Biochemist: The target is a plasmid stabilization protein from Cytophagales: MQVYITPRAERNFDSIVDDIKQKWGQKTAKEFIQKVDEIFKLLKNYPLMGQVENNDIRGFQLSRQTRILYRIRDNKIIVLSFFDVRQDPKKKLG

The starting binder is an antibody Fv: VH: QVQLVQSGAEVKKPGASVKVSCKASGYSFSVFYMHWVRQAPGQGLEWMGYIYPKIDDTKYNEKFRGKATMTSDTSASTAYMELSSLRSDDTAVYYCARARLLLRPLDYWGQGTTVTVSS VL: DIVMTQSPSTLSASVGDRVTITCKASQDIDDDLAWYQQKPGKAPKLLISDAKFLQSGVPSRFSGSGSGTEFTLTISSLQPDDFATYFCQQYDDDSPTFGQGTKLEIK

Predicted complex (target, then binder):
């Protein structure tokens, strides 16, 4: 099953990487990027591994601060957002 | 739409250097990997390395370490590859190509830049 | 480095033929393999990702299969537009490598 990333999720990812690099440095940002890539490989093979948030949205906890929200539709995994509790804990999808 | 537009063909003498550009549009430049791939005349594809612009992370194929230098200008959405101390066997077409994340295929390619090194 | 070996190096075929191109990896790469098509004077084009997933706009006569160390690209009924060079490429690690290419020529 193929993984697609929405434009919103790309912007979320960009913002989180910026924040990590600023606060924790380049090495930590690289480790985060690599971990996201590993999780996308797992999702490709295990699309149901994320915890159900509602009917058609699943969440996967990437770290203590960051959660990936995705939907399975038309035999595709659609990554909807990266949610980071440090940026805005009240806005899960944005 | 995603587009990668490379700089024009270059003719150089041995010992010179060349800097090839790859201008990206239609996507978030800084959070995609930009790879460089070489194709010598009549030959196959040879991976040279990548840059990840957001964190300025680079990796080189060992064959091209010291020969190639990969940089980027995020404000211009442009990746660069400089080849130094050119020799005749550096004559090739050089492609930029992007990957969404590190362990992903090259989904979009530039049109290629022909570098010819002749005495 | 992970060595990718394609066979055959050159393949002559006629319009309407079924052709198969093989790619072998020197180690297990799961399904982290792409196929590219390159026409003379043009950049390579991604045809298939993850060993078997057809990219948007690629005709259904193209298919990919395999996992681990052995992979195939199949064209079920060869068309004039399919005469090109085909490359496999692994992305299982951060040092991707290409097969040497297979030139598909008109017979």
């Amino acid at each position: 099953m193929q993984v697609y990333i929405t434009p919103r999720a790309e912007r979320n990812f960009d913002s989180i990487v910026d924040d990590i690099k600023q606060k924790w440095g380049q090495k930590t940002a690289k480790e985060f990027i690599q971990k996201v890539d590993e999780i996308f490989k797992l999702l490709k093979n295990y699309p149901l591994m994320g915890q159900v948030e509602n009917n058609d949205i699943r969440g996967f906890q990437l770290s203590r601060q960051t959660r990936i929200l995705y939907r399975i539709r038309d035999n595709k995994i659609i990554v909807l957002s990266f949610f980071d509790v440090r940026q805005d804990p009240k806005k899960k999808l944005g | 739409q995603v587009q990668l537009v490379q700089s024009g063909a270059e003719v150089k003498k041995p010992g010179a250097s060349v800097k090839v550009s790859c201008k990206a549009s239609g996507y978030s430049f800084s959070v995609f990997y930009m790879h460089w791939v070489r194709q010598a005349p009549g030959q196959g594809l040879e991976w040279m390395g990548y840059i990840y612009p957001k964190i300025d992370d680079t990796k080189y194929n060992e064959k091209f370490r010291g020969k190639a230098t990969m940089t980027s200008d995020t404000s211009a959405s442009t990746a660069y590859m400089e080849l130094s101390s050119l020799r005749s066997d550096d004559t090739a077409v050089y492609y930029c190509a992007r990957a969404r994340l590190l362990l992903r295929p090259l989904d979009y390619w530039g049109q290629g830049t022909t570098v010819t090194v002749s005495s | 480095d992970i060595v990718m070996t394609q066979s055959p190096s050159t393949l002559s075929a006629s319009v309407g033929d079924r052709v198969t191109i093989t790619c072998k990896a020197s180690q297990d790469i799961d399904d982290d393999l792409a196929w590219y098509q390159q026409k003379p004077g043009k950049a390579p084009k991604l045809l298939i990702s993850d060993a078997k997933f057809l990219q948007s706009g690629v005709p259904s006569r193209f298919s990919g299969s395999g996992s681990g160390t052995e992979f195939t690209l199949t064209i079920s009924s060869l068309q004039p537009d399919d005469f090109a060079t085909y490359f496999c490429q692994q992305y299982d690690d951060d040092s991707p490598t290409f097969g040497q290419g297979t030139k598909l020529e008109i017979k």

What does the site look like?

Structural biologist: All structures and binding outcomes here are computed, with none measured. Binder residues carry H: or L: for the heavy or light chain, numbered sequentially, and target residues have no prefix. The target's helices present acidic Glu10, Asp14, Asp18 and Asp37, basic Lys30, Lys41 and Lys44, and hydrophobic Phe13, Ile33 and Phe40. A strand contributes Gln2 through Ile5.

Biochemist: How does the first trial fare, with threonine in place of H:Lys54 and leucine in place of H:Ile55?

Structural biologist: Predicted binding is weaker than for the start, which remains our reference, the best design so far. H:Lys54 forms salt bridges with Asp14 and Asp18, while H:Ile55 rests against Lys21, Ala29, Lys30 and Ile33. The variant cannot be placed reliably, so its contacts are unknown.

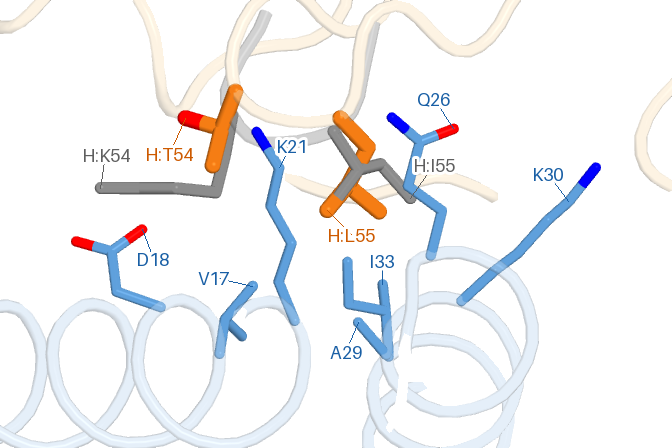
Threonine at H:54 and leucine at H:55 near Asp18, Lys21 and Ile33, with old side chains gray, new ones orange and target residues blue. Dashes in these pictures mark polar contacts in a single prediction; the text follows the consensus of the predictions, so the two can differ.

Biochemist: What about asparagine in place of H:Phe32?

Structural biologist: Predicted binding is stronger, and this becomes the reference. The ring lies against Glu10, whereas the amide hydrogen-bonds to it, probably a better match for a carboxylate. Elsewhere, H:Arg100 gains a hydrogen bond to the Ile5 backbone, though H:Leu101 leaves Phe13.

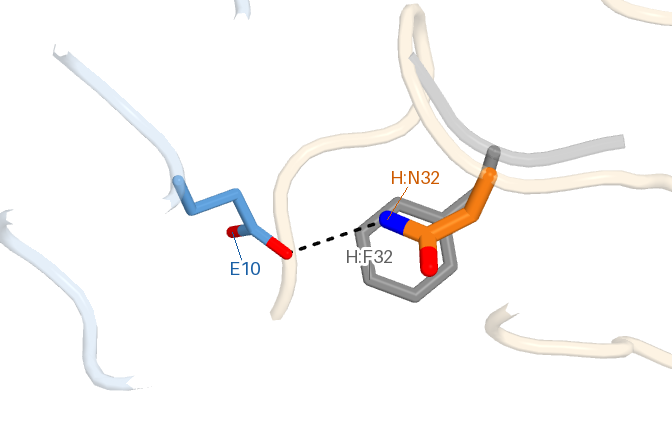
Asparagine in place of H:Phe32, beside Glu10.

Biochemist: And tryptophan in place of H:Tyr52?

Structural biologist: That is expected to reduce affinity sharply. The tyrosine sits against Ile33. Tryptophan yields no trustworthy pose, so crowding by its larger ring is only a guess.

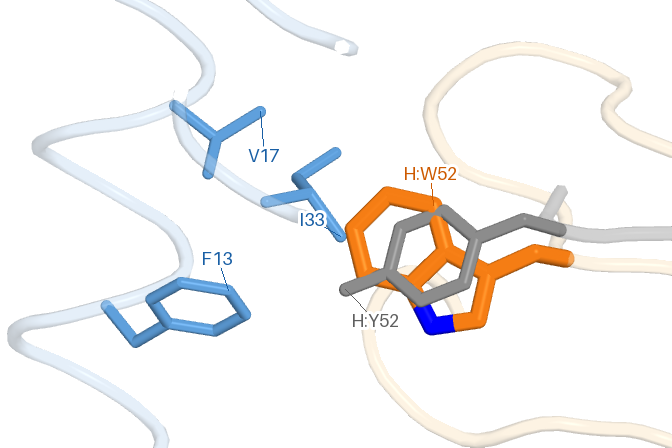
Tryptophan in place of H:Tyr52, near Phe13, Val17 and Ile33.

Biochemist: Histidine in place of H:Lys54?

Structural biologist: Predicted binding is much weaker. Lysine reaches along Val17 to Asp14 and Asp18. A shorter, mostly neutral ring may fit poorly there, but its placement is uncertain.

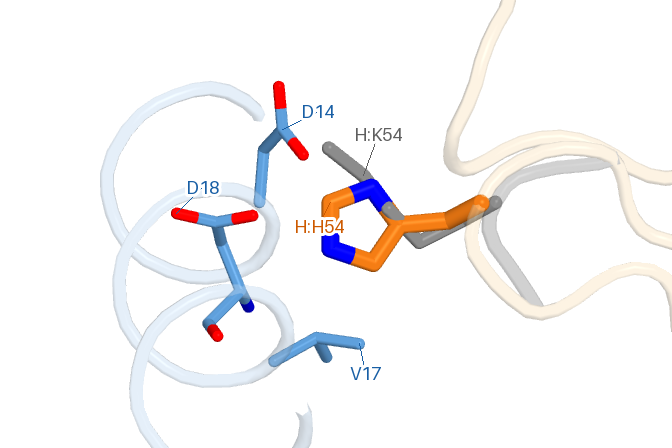
Histidine in place of H:Lys54, near Asp14, Val17 and Asp18.

Biochemist: What happens with leucine in place of H:Tyr33 and glycine in place of L:Asp32?

Structural biologist: Expected affinity falls steeply. The tyrosine's hydrogen bond to Asp37 disappears, and leucine finds no lasting contact. Glycine only grazes Lys41, where aspartate pairs with Lys41 and Lys44. Either loss could be responsible.

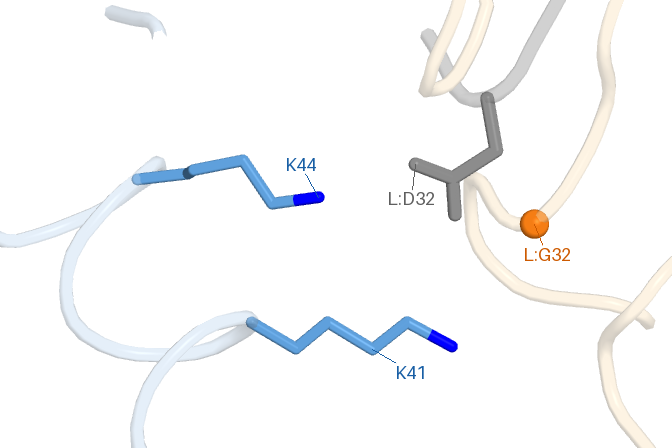
Glycine in place of L:Asp32, near Lys41 and Lys44.

Biochemist: Serine in place of H:Lys54, with leucine in place of H:Arg100?

Structural biologist: Predicted binding is about the same, so the reference stands. Serine keeps the backbone hydrogen bond with Lys21 but gives up the salt bridges, suggesting they are dispensable in this combination. Leucine replaces arginine's polar contacts with packing against Ile5.

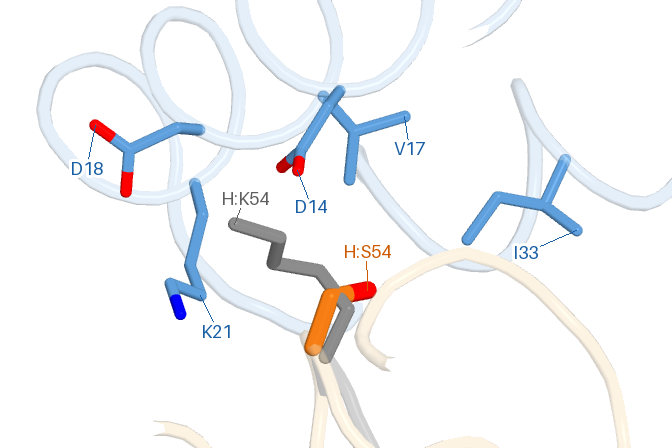
Serine in place of H:Lys54, near Asp14, Asp18 and Lys21.

Biochemist: And leucine in place of H:Arg100 alone?

Structural biologist: Again, expected affinity is essentially unchanged, and arginine stays. Nonpolar contact with Ile5 may compensate for losing the Glu10 salt bridge and the hydrogen bond to the Ile5 backbone.

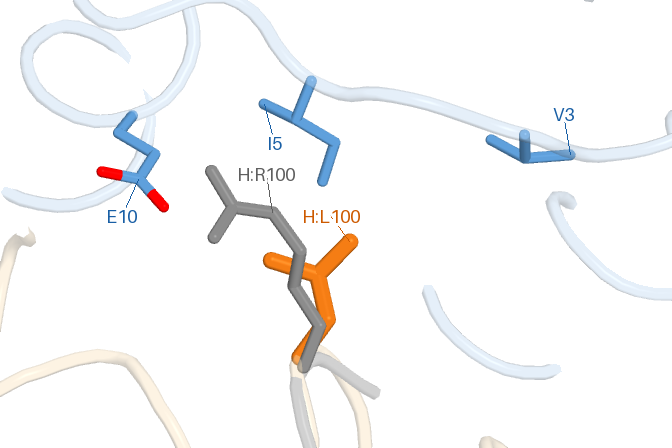
Leucine in place of H:Arg100, near Val3, Ile5 and Glu10.

Biochemist: What does histidine in place of H:Ile55 do?

Structural biologist: It is expected to reduce affinity greatly. Isoleucine nestles against Gln26, Lys30 and Ile33, with a backbone hydrogen bond to Gln26. A polar ring may suit that surface less well, though there is no dependable pose to check.

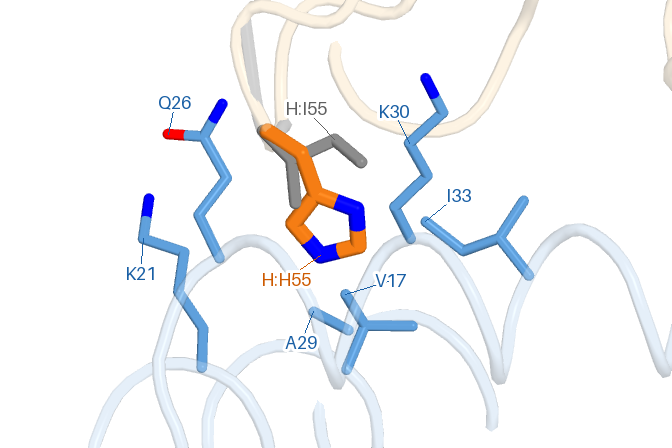
Histidine in place of H:Ile55, overlaid on the reference pose near Gln26, Lys30 and Ile33.

Biochemist: Threonine in place of H:Val31, with serine in place of H:Lys54?

Structural biologist: Predicted binding is far weaker, and the new contacts are unresolved. Valine touches Phe13 and Asp14, and threonine swaps one of its methyls for a hydroxyl. Since losing lysine's salt bridges to serine is tolerated alongside H:Leu100, suspicion falls on threonine, but no trial isolates it.

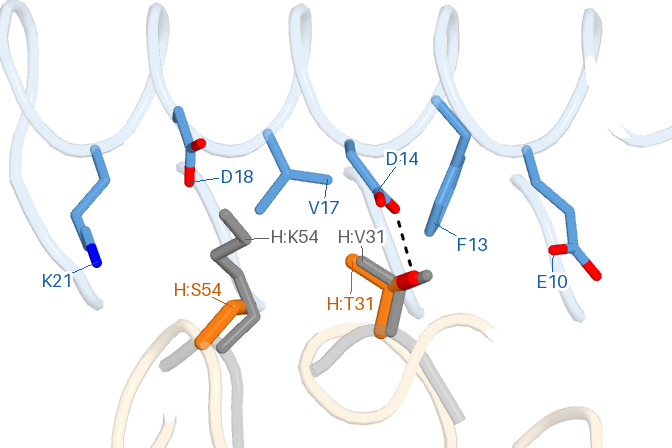
Threonine at H:31 and serine at H:54, near Phe13, Asp14 and Asp18.

Biochemist: How about isoleucine in place of L:Asp32 and leucine in place of L:Phe53?

Structural biologist: The pair is expected to reduce affinity substantially. Isoleucine merely brushes Lys44, forfeiting the salt bridges to Lys41 and Lys44. Leucine keeps the ring's contact with Gln2 but loses Met1. Both trials removing L:Asp32 fare badly, hinting that its charge matters, although each includes another substitution.

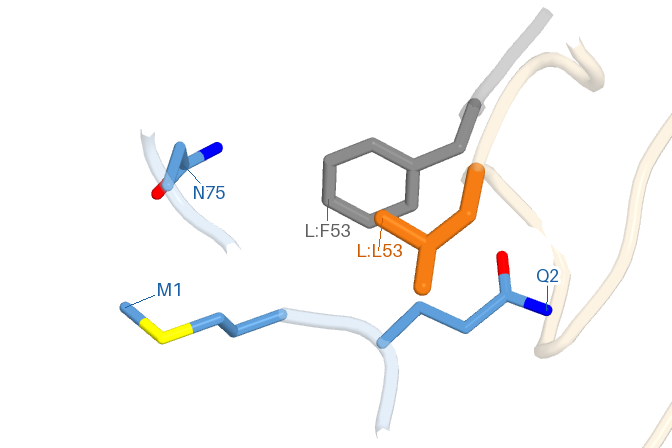
Leucine in place of L:Phe53, near Met1, Gln2 and Asn75.

Biochemist: Phenylalanine in place of both H:Tyr52 and H:Leu102?

Structural biologist: This is expected to enhance affinity, and both enter the reference. H:52 touches Ile33 with or without its hydroxyl. H:Leu102 contacts only Asp37, whereas phenylalanine also reaches Ile5, Phe13, Val36 and Phe40. Filling that hydrophobic patch is a plausible explanation, but the substitutions are not separated. Meanwhile, Asp37 loses its hydrogen bond with H:Tyr33 and gains a salt bridge with H:Arg104.

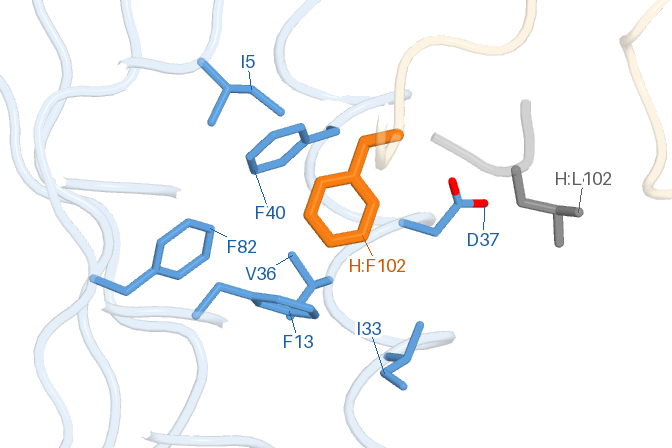
Phenylalanine in place of H:Leu102 among Ile5, Phe13, Val36 and Phe40, with the old binder overlaid on the new pose.

Biochemist: Histidine in place of H:Val31, with arginine in place of L:Asp92?

Structural biologist: Predicted binding weakens. Histidine still touches Asp14, but the H:Asn32 hydrogen bond to Glu10 and the H:Lys54 salt bridge to Asp14 vanish. Arginine loses aspartate's backbone hydrogen bond with Lys41 and brings positive charge toward a basic patch. Either substitution could contribute.

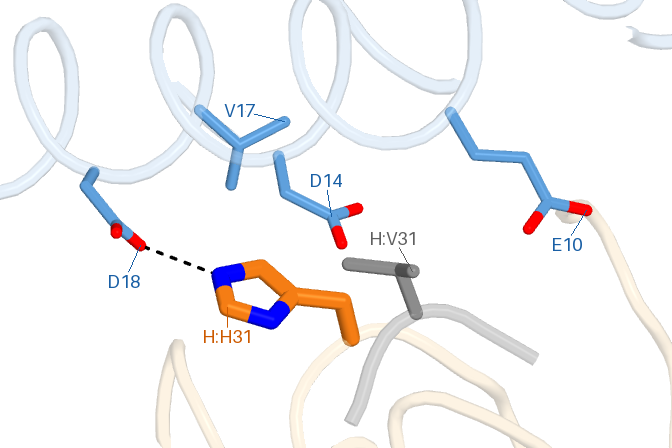
Histidine in place of H:Val31, near Glu10 and Asp14.

Biochemist: Glutamate in place of H:Asp57?

Structural biologist: That is expected to reduce affinity. Both acids lie against Lys30 and form a salt bridge with it. H:Lys54 loses its packing against Asp18, but the contacts do not clearly explain the result.

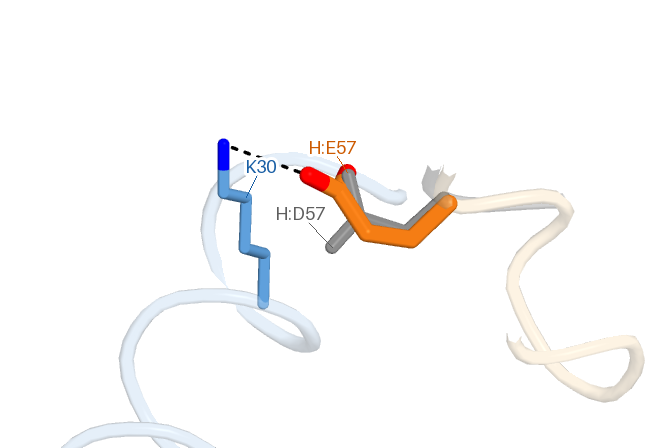
Glutamate in place of H:Asp57, beside Lys30.

Biochemist: What about valine in place of H:Lys54?

Structural biologist: Predicted binding is much weaker. Valine retains the Val17 contact and the backbone hydrogen bond with Lys21, but loses Asp14 and Asp18. Serine also lacks those salt bridges and can be tolerated, so valine's branched shape may be part of the cost.

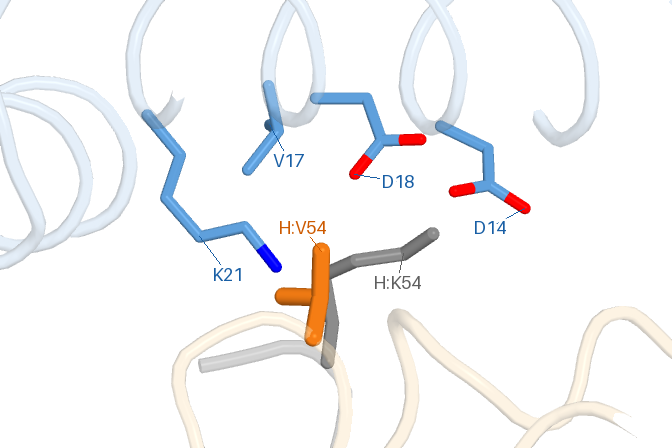
Valine in place of H:Lys54, near Asp14, Val17, Asp18 and Lys21.

Biochemist: Threonine in place of H:Leu101?

Structural biologist: Expected affinity holds about level, and leucine stays. Threonine keeps the Phe13 contact while losing Ile5, perhaps affordable because H:Phe102 also covers Ile5.

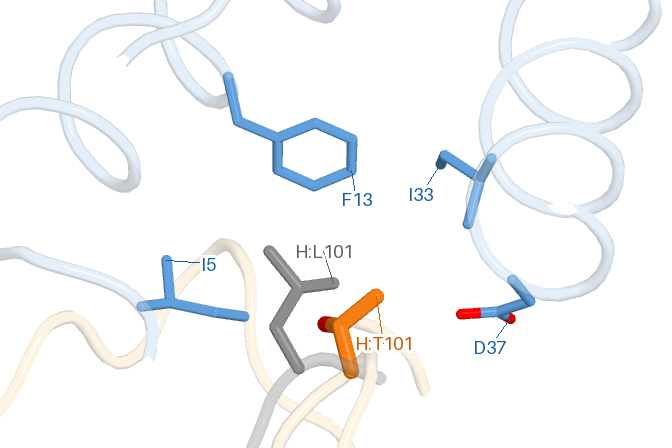
Threonine in place of H:Leu101, near Ile5 and Phe13.

Biochemist: Tyrosine back in place of H:Phe52, with asparagine in place of H:Arg104?

Structural biologist: Together they weaken predicted binding. Either ring meets Ile33. Asparagine only skims Lys44, removing arginine's positive charge from near Lys41 but also its salt bridge to Asp37. H:Phe102 loses Phe40 too. Those losses may matter, though the restored hydroxyl cannot be excluded.

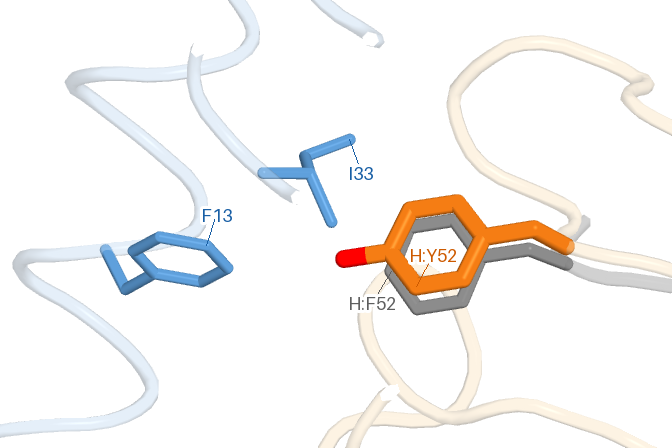
Tyrosine in place of H:Phe52, near Phe13 and Ile33.

Biochemist: And glutamine in place of H:Leu103?

Structural biologist: Predicted binding is stronger, and glutamine is carried forward. Leucine leans on Val3, while glutamine hydrogen-bonds to its backbone, suggesting that this strand offers a polar partner leucine cannot use. L:Asp50 also gains a hydrogen bond to Gln2.

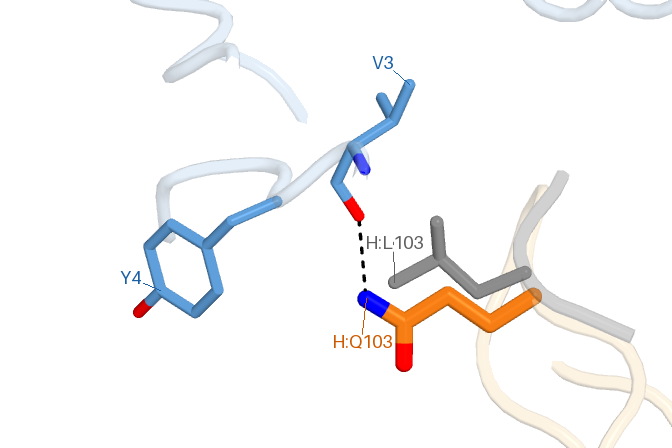
Glutamine in place of H:Leu103, beside Val3 and Tyr4.

Biochemist: Which design ranks highest overall?

Structural biologist: The one combining H:Asn32, H:Phe52, H:Phe102 and H:Gln103, with far stronger predicted binding than the start and a confidently modelled interface: VH: QVQLVQSGAEVKKPGASVKVSCKASGYSFSVNYMHWVRQAPGQGLEWMGYIFPKIDDTKYNEKFRGKATMTSDTSASTAYMELSSLRSDDTAVYYCARARLFQRPLDYWGQGTTVTVSS VL: DIVMTQSPSTLSASVGDRVTITCKASQDIDDDLAWYQQKPGKAPKLLISDAKFLQSGVPSRFSGSGSGTEFTLTISSLQPDDFATYFCQQYDDDSPTFGQGTKLEIK

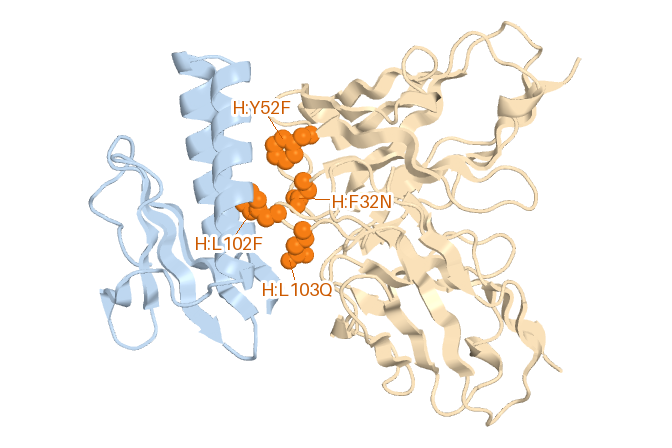
The final complex, with the target pale blue, the binder pale orange and side chains differing from the start as orange spheres.

Biochemist: So what does this target want from a binder?

Structural biologist: The predictions favor a hydrophobic center with matched polar edges. Phenylalanine at H:102 covers the patch around Phe13 and Phe40, in company with H:Phe52 and H:Ile55 on Ile33. Amides suit H:32, facing Glu10, and H:103, facing the Val3 backbone. The favored design keeps a small nonpolar H:Val31 and complementary charges: H:Lys54 for Asp14 and Asp18, H:Arg104 for Asp37, H:Asp57 for Lys30, and L:Asp31, L:Asp32 and L:Asp50 around Lys44. There is some latitude at H:100 and H:101.

The predictions disfavor tryptophan at H:52, histidine or valine at H:54, histidine at H:55 and glutamate at H:57. Replacing H:Val31, H:Tyr33, H:Arg104, L:Asp32 or L:Asp92 also looks risky, though that evidence comes only from paired substitutions.